# Substitutions in a minibinder against a But2 domain protein

The target was the ubiquitin 3 binding protein But2 C-terminal domain-containing protein from leotiomyceta.

Target sequence, possibly a single domain: MKQLLELSVMLAMTGATVSAAAIPAQKITLTRTNRNCDGSLASTTELNEPFGFANLVKPASGKVVAAVVLQGATPGATYKVRLVQAPKPSPCYDNIPSDTFITDGSGNGNINFQEPVDPSATAVFVALNNLANPNDDYFTTNPKNFPLSPRA

Starting binder sequence: GSVDFDKLKKFVSPYAKLLINVVKIFFEDGEPLTKEEYQSLYEMLDEFEELEGMKDFVKKMKELLREAQ

Computed backbone of the complex, before any changes:
């Protein structure tokens, strides 16, 4: 009885002192890439040219937070934006929460995302697709630049 | 620690609004931010400072974050 109680207190104190580790903010370039549900490259029209960035961060609260800044894309276009916690079973994109913005005359736009960390995810990337031309006008960040801790 | 976001209402840049939303997420659960979390917010602000119209906002937000820390 007493040993089990002391063990429970030690476990509780260990749990209370270990919060989910924050992952520092990373500025990750948006490039003309399209990606599979596991984050692997599916297609690209230009691999390295920057079109803005996403700042990805994981606060200690256990959310993934994105500040997405698209720059120099198609003017006046509606982009659908997804924060993708990879890998996901294929097909995945219709099941990922999304939102939109319309770019200005310079092809610029921005949006925030947040969601709880998916415990099966190993990395995070952002995906953007022009609704009028989704198969040819797309951008992603590279998930290797924002790995999640595999486990506590 | 907390941030008085009313002191940021005058900033109309879409980038300022983007960063206000990020900072609100860090503070929403009421738990004190870690030193690493504050450092991340300062670094993020530095990266946005070069965007049009952002110098005054970044200066003010850093001031509010230092007060919260």
């Amino acid at each position: 009885m007493k040993q089990l109680l002391e063990l429970s207190v030690m476990l509780a104190m260990t749990g209370a002192t270990v919060s989910a580790a924050a992952i520092p903010a990373q500025k990750i370039t948006l490039t003309r890439t399209n990606r599979n549900c596991d984050g692997s490259l599916a297609s690209t029209t230009e691999l390295n040219e920057p079109f803005g960035f996403a700042n990805l961060v994981k606060p200690a609260s256990g959310k993934v937070v994105a500040a997405v800044v698209l720059q120099g894309a198609t003017p006046g276009a509606t982009y659908k934006v997804r924060l993708v916690q990879a890998p996901k079973p294929s097909p995945c994109y219709d099941n990922i929460p999304s939102d939109t913005f319309i770019t200005d005359g310079s092809g610029n736009g921005n949006i925030n995302f947040q969601e709880p960390v998916d415990p099966s995810a190993t990395a995070v990337f952002v995906a953007l697709n022009n609704l009028a031309n989704p198969n040819d006008d797309y951008f992603t960040t590279n998930p290797k630049n924002f790995p999640l801790s595999p486990r506590a | 620690g907390s941030v008085d976001f009313d002191k940021l209402k005058k900033f109309v840049s879409p980038y300022a609004k983007l960063l206000i939303n990020v900072v609100k997420i860090f503070f929403e659960d009421g738990e004190p931010l870690t030193k690493e979390e504050y450092q991340s917010l300062y670094e993020m602000l530095d990266e946005f400072e070069e965007l049009e119209g952002m110098k005054d906002f970044v200066k003010k937000m850093k001031e509010l974050l230092r007060e919260a820390q």

Every structure and outcome here came from computation, and none was measured in an assay.

## Trial 1: N21Q+E28Q

Both substitutions lay in the binder's second helix, where Asn21 hydrogen-bonded to target Asn112 and Glu28 formed a salt bridge with target Lys63. The predicted interface for N21Q+E28Q was worse than that of the starting design, which was retained.

Gln21 still bonded to target Asn112, while Gln28 traded the salt bridge for a hydrogen bond to target Gln114. Binder Glu37 gained contact with target Pro59, but binder Leu18 lost its backbone hydrogen bond to Asn112. Either loss could have contributed.

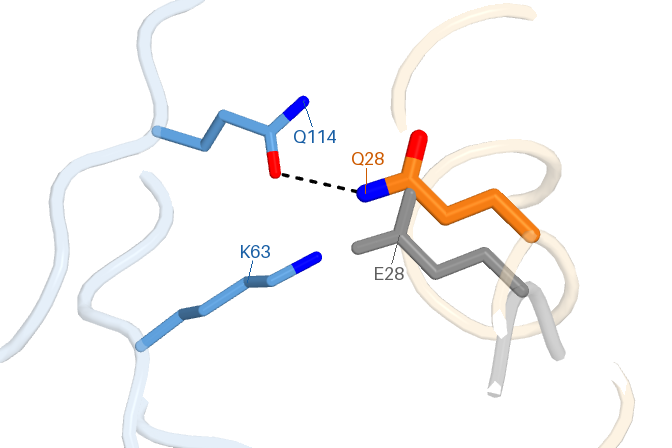
E28Q beside target Lys63 and Gln114, with the old side chain in gray, the new one in orange and target residues in blue. These views use one predicted model apiece and draw its polar contacts as dashes; the discussion ignores those that don't recur across predictions.

## Trial 2: N21S

This substitution shortened binder Asn21, the hydrogen-bond partner of target Asn112. With N21S applied, binding was predicted to go down, and the asparagine stayed.

Ser21 only grazed Asn112, and the backbone bond from binder Leu18 to that residue disappeared again. Since both a longer amide and a shorter hydroxyl accompanied this loss, asparagine probably had the reach to support both bonds at once.

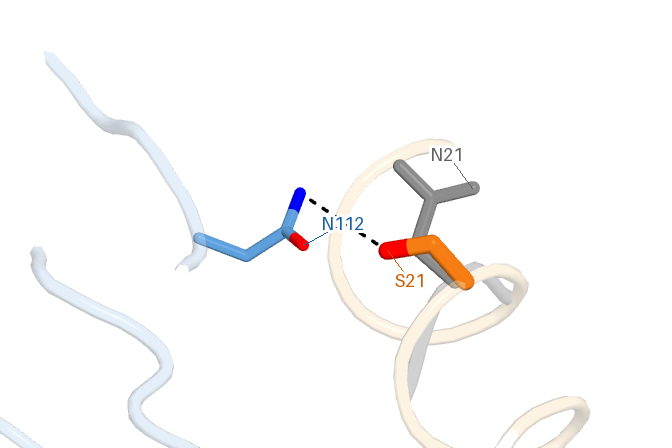
N21S beside target Asn112.

## Trial 3: F26R

Arginine replaced Phe26, whose ring extended from the second helix onto target Val57 and Pro59. In the modelled complex, the F26R variant bound far less favorably than the best design so far and was dropped.

The variant could not be placed reliably on the target, so its contacts were unknown. Valine and proline offer a nonpolar surface, which would probably do little to repay the cost of stripping water from a charged group.

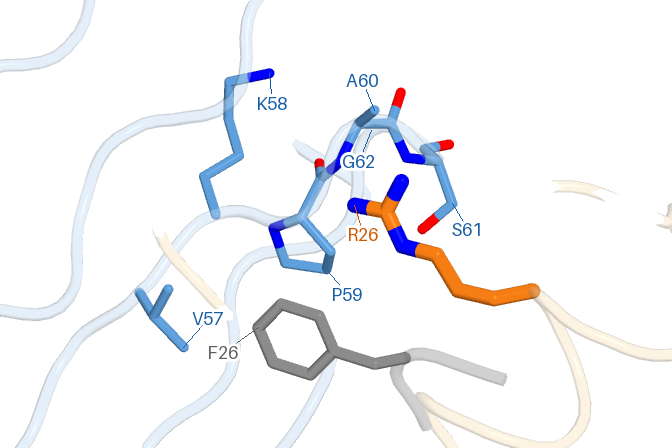
F26R, laid onto the earlier design's pose, near target Val57, Lys58, Pro59 and Ala60.

## Trial 4: I25L+E28S

In the second helix, Ile25 rested against target Val65 and Gln114, and Glu28 paired with target Lys63. For I25L+E28S, the prediction was much looser binding, and neither substitution was kept.

No dependable bound arrangement emerged. Serine removed the negative charge facing Lys63, while leucine moved the branch point of a packed side chain. Either change, or their combination, might have unsettled the interface.

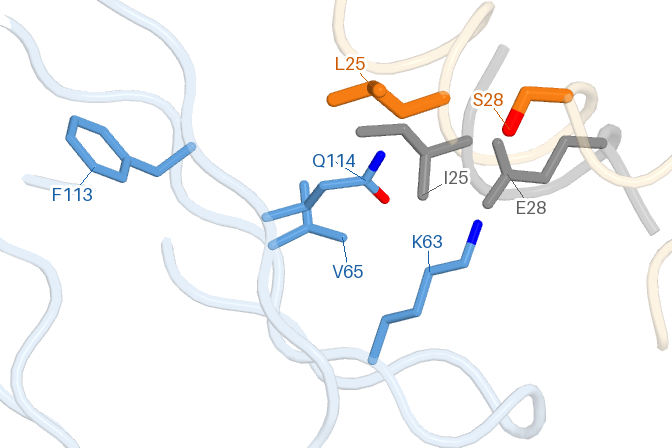
I25L+E28S with target Lys63, Val65, Phe113 and Gln114.

## Trial 5: L18W+N21Y

Binder Leu18 lay against target strand residues Ala67, Asn110, Ile111 and Asn112, and both its backbone and binder Asn21 hydrogen-bonded to Asn112. The binder bearing L18W+N21Y was predicted to engage the target far less tightly than the best design so far, and was set aside.

Its position on the target was uncertain. Two large aromatic groups about a helical turn apart may have held the helix off the strands, although their effects could not be separated.

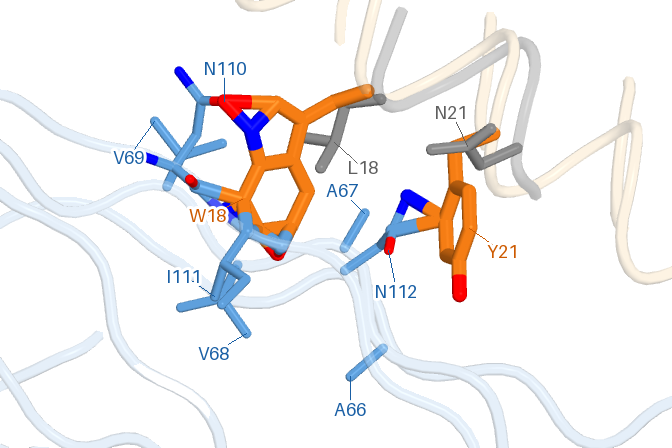
L18W+N21Y near target Ala67, Val69, Asn110, Ile111 and Asn112.

## Trial 6: F26S

Here serine replaced the binder ring that covered target Val57 and Pro59. The computed interface for F26S was much worse than that of the best design so far, so Phe26 remained.

The prediction gave no trustworthy contacts. With a small polar residue faring as poorly as a long charged one, the likely common cause was the loss of the ring's broad hydrophobic surface.

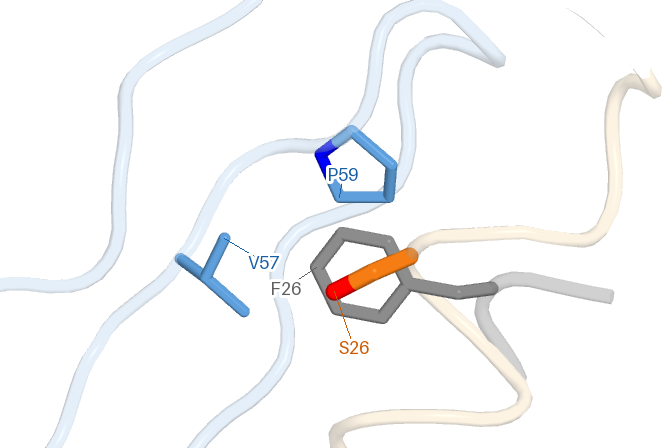
F26S beside target Val57 and Pro59.

## Trial 7: L18H+S40M

This pair altered two binder helices. Leu18, in the second, touched target Ala67 and Asn110 through Asn112, while Ser40, in the third, hydrogen-bonded to the backbone of target Ala25. Applying L18H+S40M made predicted binding fall sharply, and the pair was discarded.

The variant had no well-defined placement. Histidine brought a polar ring to a site that had held an aliphatic side chain, and methionine removed a bonding hydroxyl, so both were plausible causes.

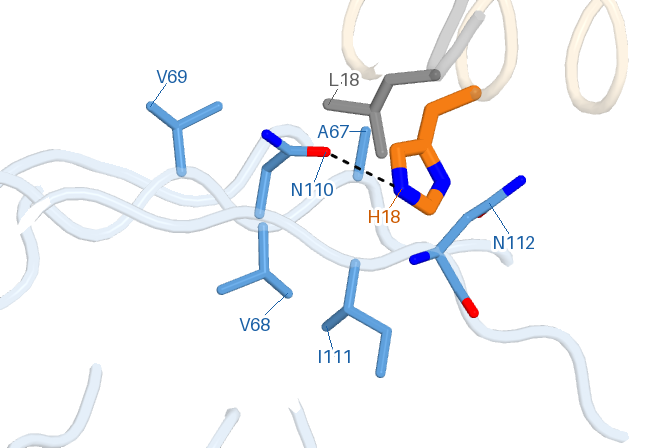
L18H near target Ala67, Val69, Asn110, Ile111 and Asn112.

## Trial 8: V22I

Val22, in the second helix, touched target Val65, and isoleucine enlarged it by one carbon. In the modelled complex, V22I bound less favorably than the best design so far and was not adopted.

Ile22 kept that contact and also reached target Ala67 and Asn112, while binder Glu37 gained contact with target Pro59. These gains did not explain the decline, though the extra bulk may have crowded an already filled space.

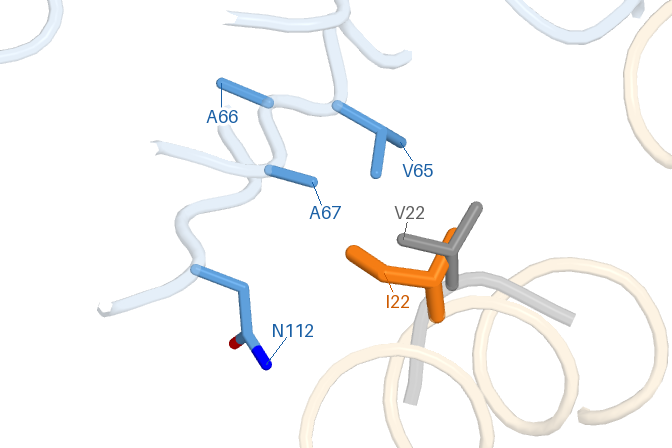
V22I with target Val65, Ala66, Ala67 and Asn112.

## Trial 9: E37D+Q39E

In the third helix, Glu37 touched target loop residue Ala60 and hydrogen-bonded to its backbone, whereas Gln39 had no lasting target contact. For E37D+Q39E, the prediction was tighter binding, and this variant became the best design so far.

Asp37 preserved the backbone bond and rested against target Pro59. Binder Ile25 also gained packing and a backbone hydrogen bond with target Lys63. The shorter acid may have let the binder settle closer, but the added charge at position 39 could also have contributed.

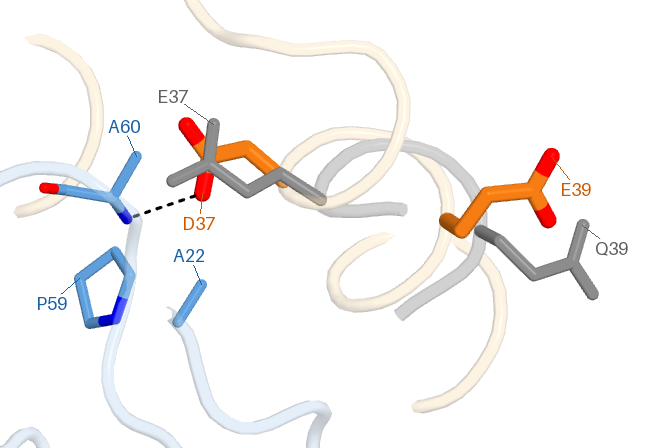
E37D+Q39E with target Ala22, Pro59 and Ala60.

## Trial 10: Y15M

Methionine replaced Tyr15, which lay against target Val69 from the second helix. The binder bearing Y15M was expected to engage the target less tightly than the best design so far, so tyrosine was retained.

Met15 still touched Val69, and binder Phe48 gained contact with target Asn55. The contacts alone gave no clear explanation, but a rigid ring may have covered the valine better than a flexible chain did.

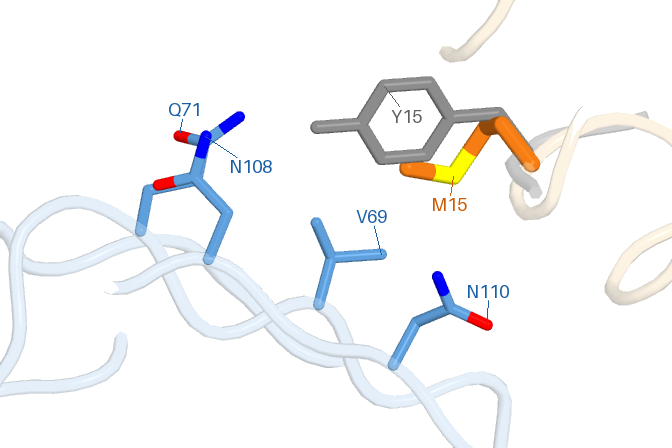
Y15M near target Val69, Gln71, Asn108 and Asn110.

## Trial 11: S40T

Threonine added a methyl group to binder Ser40, which hydrogen-bonded to the backbone of target Ala25. The predicted interface for S40T was far worse than that of the best design so far, and serine stayed.

Thr40 pressed against target Pro24, Ala25 and Val57 but lacked the hydrogen bond, despite keeping a hydroxyl. Binder Ile25 lost its packing against target Lys63, as did binder Met44 against Ala25, while binder Phe48 and Leu51 picked up target Asn55 and Phe53, respectively. The methyl probably displaced the hydroxyl and shifted how the binder sat.

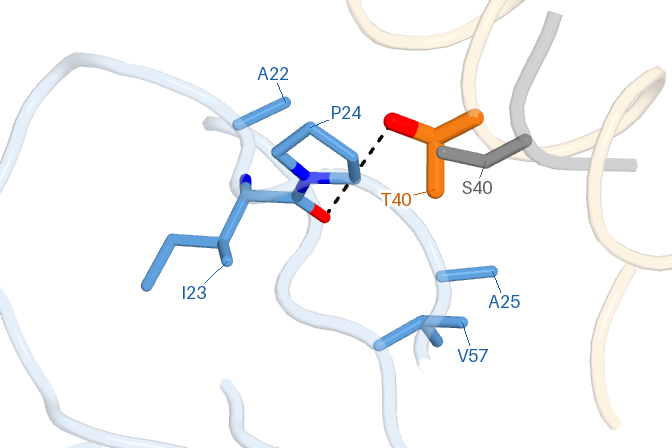
S40T with target Ala22, Ile23, Pro24, Ala25 and Val57.

## Trial 12: L18R

This trial changed only binder Leu18, which nestled against target Ala67, Asn110, Ile111 and Asn112. With L18R applied, binding was predicted to drop steeply, and the substitution was rejected.

No reliable complex was obtained. Together with the paired trials containing tryptophan and histidine, this suggested that the site suited a moderately sized nonpolar side chain, with little tolerance for added bulk or polarity.

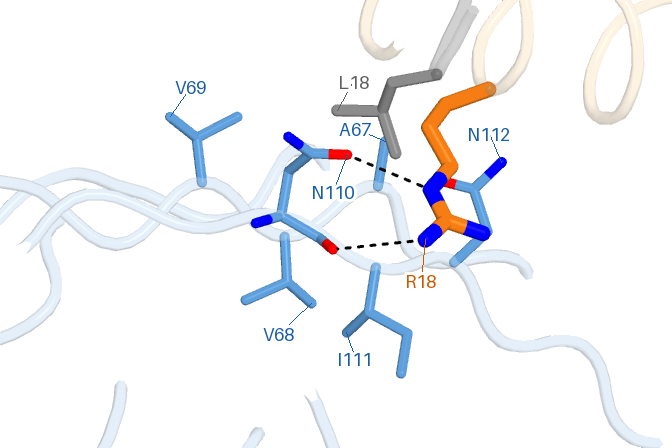
L18R near target Ala67, Val69, Asn110, Ile111 and Asn112.

## Trial 13: I25S

Serine replaced binder Ile25, which touched target Lys63, Val65 and Gln114 and made a backbone hydrogen bond to Lys63. In the modelled complex, I25S bound about as favorably as the best design so far and was not carried forward.

Ser25 kept the backbone bond but gave up the packing. Binder Phe26 now reached target Val65, while binder Leu18 lost its backbone bond to target Asn112. The neighboring ring may have compensated for the missing isoleucine side chain.

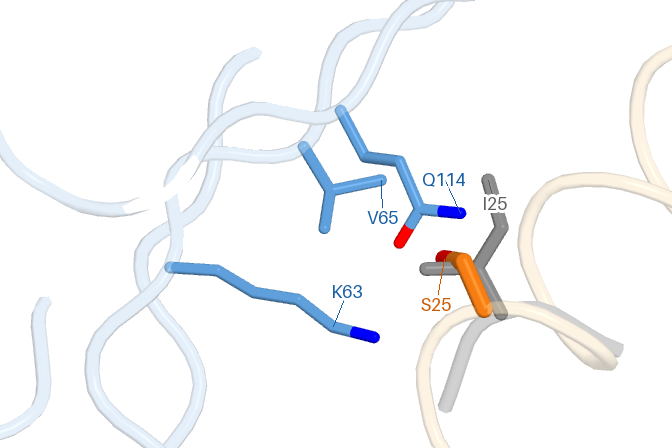
I25S with target Lys63, Val65 and Gln114.

## Trial 14: S40M

Methionine, this time on its own, replaced the binder serine that bonded to the backbone of target Ala25. For S40M, the prediction was much looser binding, leaving the best design so far unchanged.

Met40 spread over target Ala22, Val57, Lys58 and Pro59 without the hydrogen bond. Binder Met44 and Phe48 gained contacts with target Val57 and Asn55, respectively, and binder Ile25 stopped packing against target Lys63. As with threonine, extra packing apparently could not replace a small, well-placed polar group.

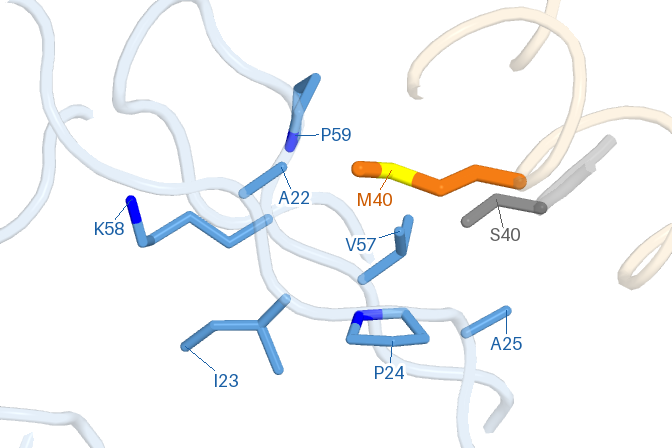
S40M near target Ala22, Ala25, Val57, Lys58 and Pro59.

## Trial 15: F26Y+L51H

Binder Phe26 sat on target Val57 and Pro59, while Leu51, in a binder loop, only brushed target Gln71. The binder bearing F26Y+L51H was predicted to engage the target much less tightly than the best design so far, and was dropped.

Its binding geometry remained unresolved. A tyrosine hydroxyl ill suited to the nonpolar patch would fit the earlier results at position 26, but histidine at position 51 could also have been responsible.

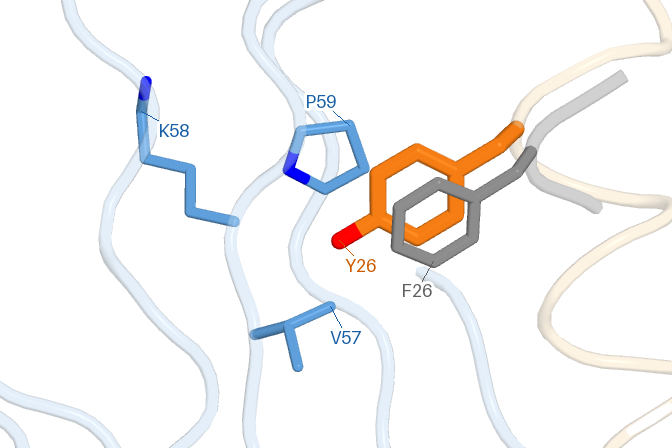
F26Y beside target Val57, Lys58 and Pro59.

## Trial 16: K35P

Proline replaced Lys35, which lay early in the binder's third helix and made no persistent contact with the target. The predicted interface for K35P was better than that of the best design so far, and it was carried forward with E37D+Q39E.

Pro35 had no persistent target contact either, so direct interactions did not explain the gain. Proline restricts the backbone and is often well accommodated at the start of a helix, where it may have steadied the segment carrying binder Asp37 and Ser40.

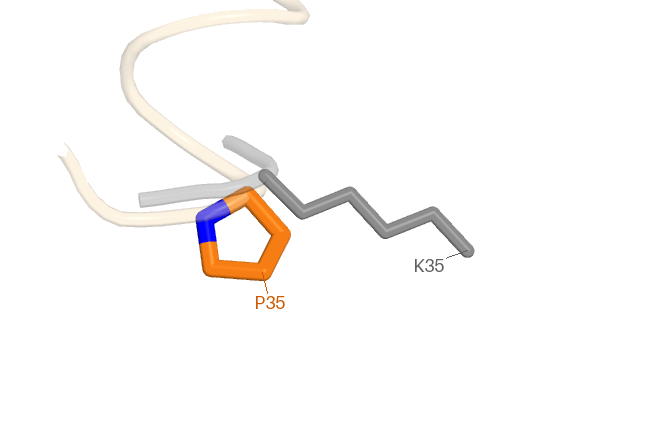
K35P, with no target residue close enough to be drawn.

## Trial 17: S40I

Isoleucine put a branched hydrocarbon in place of binder Ser40 and its hydrogen bond to the backbone of target Ala25. Applying S40I lowered predicted binding greatly, and serine was kept.

Ile40 contacted target Ala22, Ile23, Pro24 and Val57. Binder Met44 lost touch with target Ala25 and Asn55, although binder Phe48 reached Asn55. All three replacements at position 40 added bulk and lost the hydrogen bond, suggesting that only a small side chain could bond to this target loop without disturbing nearby packing.

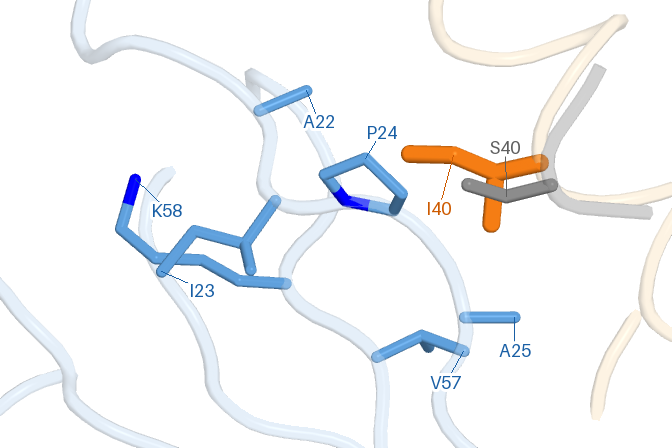
S40I with target Ala22, Ile23, Pro24, Ala25 and Val57.

## Trial 18: E47D

Aspartate shortened Glu47, a third-helix residue that lay against target Lys27 and hydrogen-bonded to target Asn55. In the modelled complex, the E47D variant bound more favorably than the best design so far and took its place.

Asp47 kept both interactions, while binder Ser40 gained packing against target Ala25 and binder Leu51 against target Phe53. The shorter acid may have drawn the helix closer, and it had less flexibility to lose on binding.

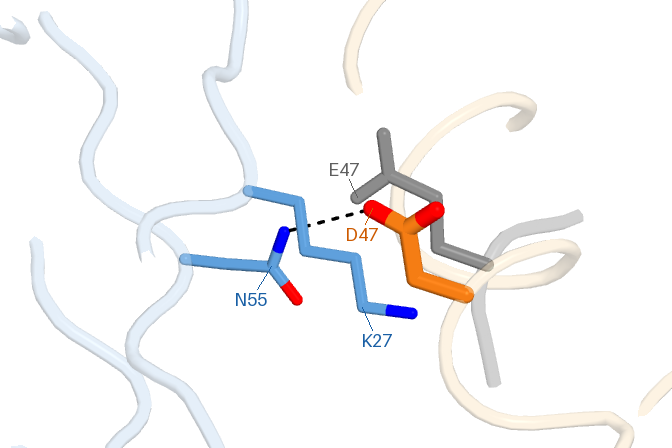
E47D beside target Lys27 and Asn55.

## Trial 19: F26M+M44V

Both substitutions preserved nonpolar character. Binder Phe26 covered target Val57 and Pro59, and Met44, in the third helix, spanned target Ala25 and Asn55. For F26M+M44V, the prediction was looser binding than that of the best design so far, and neither was kept.

Of those target contacts, Met26 retained only Pro59 and Val44 only Asn55, although binder Asp29 newly touched target Ser61. Reduced coverage at either position was a plausible cause.

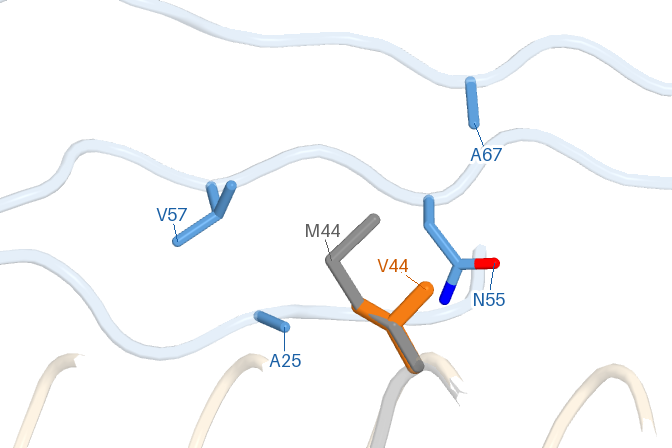
M44V with target Ala25, Asn55, Val57 and Ala67.

## The resulting design and what the target favored

The best design overall carried K35P+E37D+Q39E+E47D. It was predicted to bind far better than the starting design, and its interface was modelled with confidence.

Final binder sequence: GSVDFDKLKKFVSPYAKLLINVVKIFFEDGEPLTPEDYESLYEMLDDFEELEGMKDFVKKMKELLREAQ

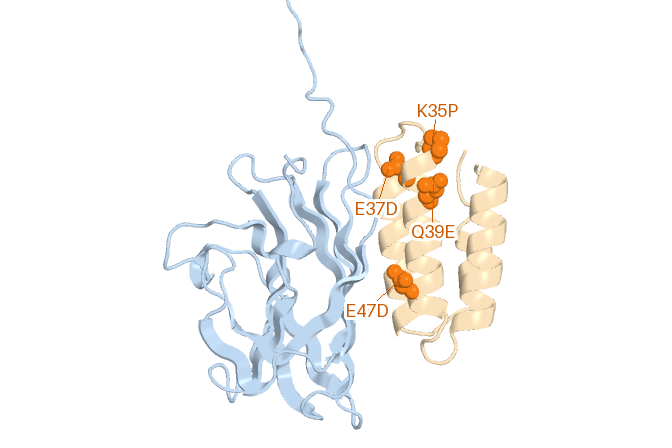
The final complex, with the target in pale blue, the binder in pale orange and the side chains that differ from the start as orange spheres.

On the binder's second helix, the predictions favored closely fitted hydrophobic groups: Leu18 against target Ala67 and Asn110 through Asn112, Phe26 over target Val57 and Pro59, and the ring of Tyr15 on target Val69. Valine was preferred to isoleucine at position 22, whereas position 25 tolerated serine. Polar support came from binder Asn21 bonding to target Asn112, and from binder Glu28 and the adjoining loop's Asp29 pairing with target Lys63.

On the third helix, the predictions favored short polar side chains: Ser40 at the backbone of target Ala25, Asp47 at target Lys27 and Asn55, and Asp37, tested only together with Glu39, at target Pro59 and Ala60. Binder Met44, Phe48 and nearby Leu51 supplied further packing, and Pro35 helped without a lasting target contact.

The predictions argued most strongly against enlarging binder Ser40 or placing charged or polar groups at positions 18 and 26. Additional contacts alone were no guide to better predicted binding, which favored keeping the existing hydrogen bonds and nonpolar packing intact.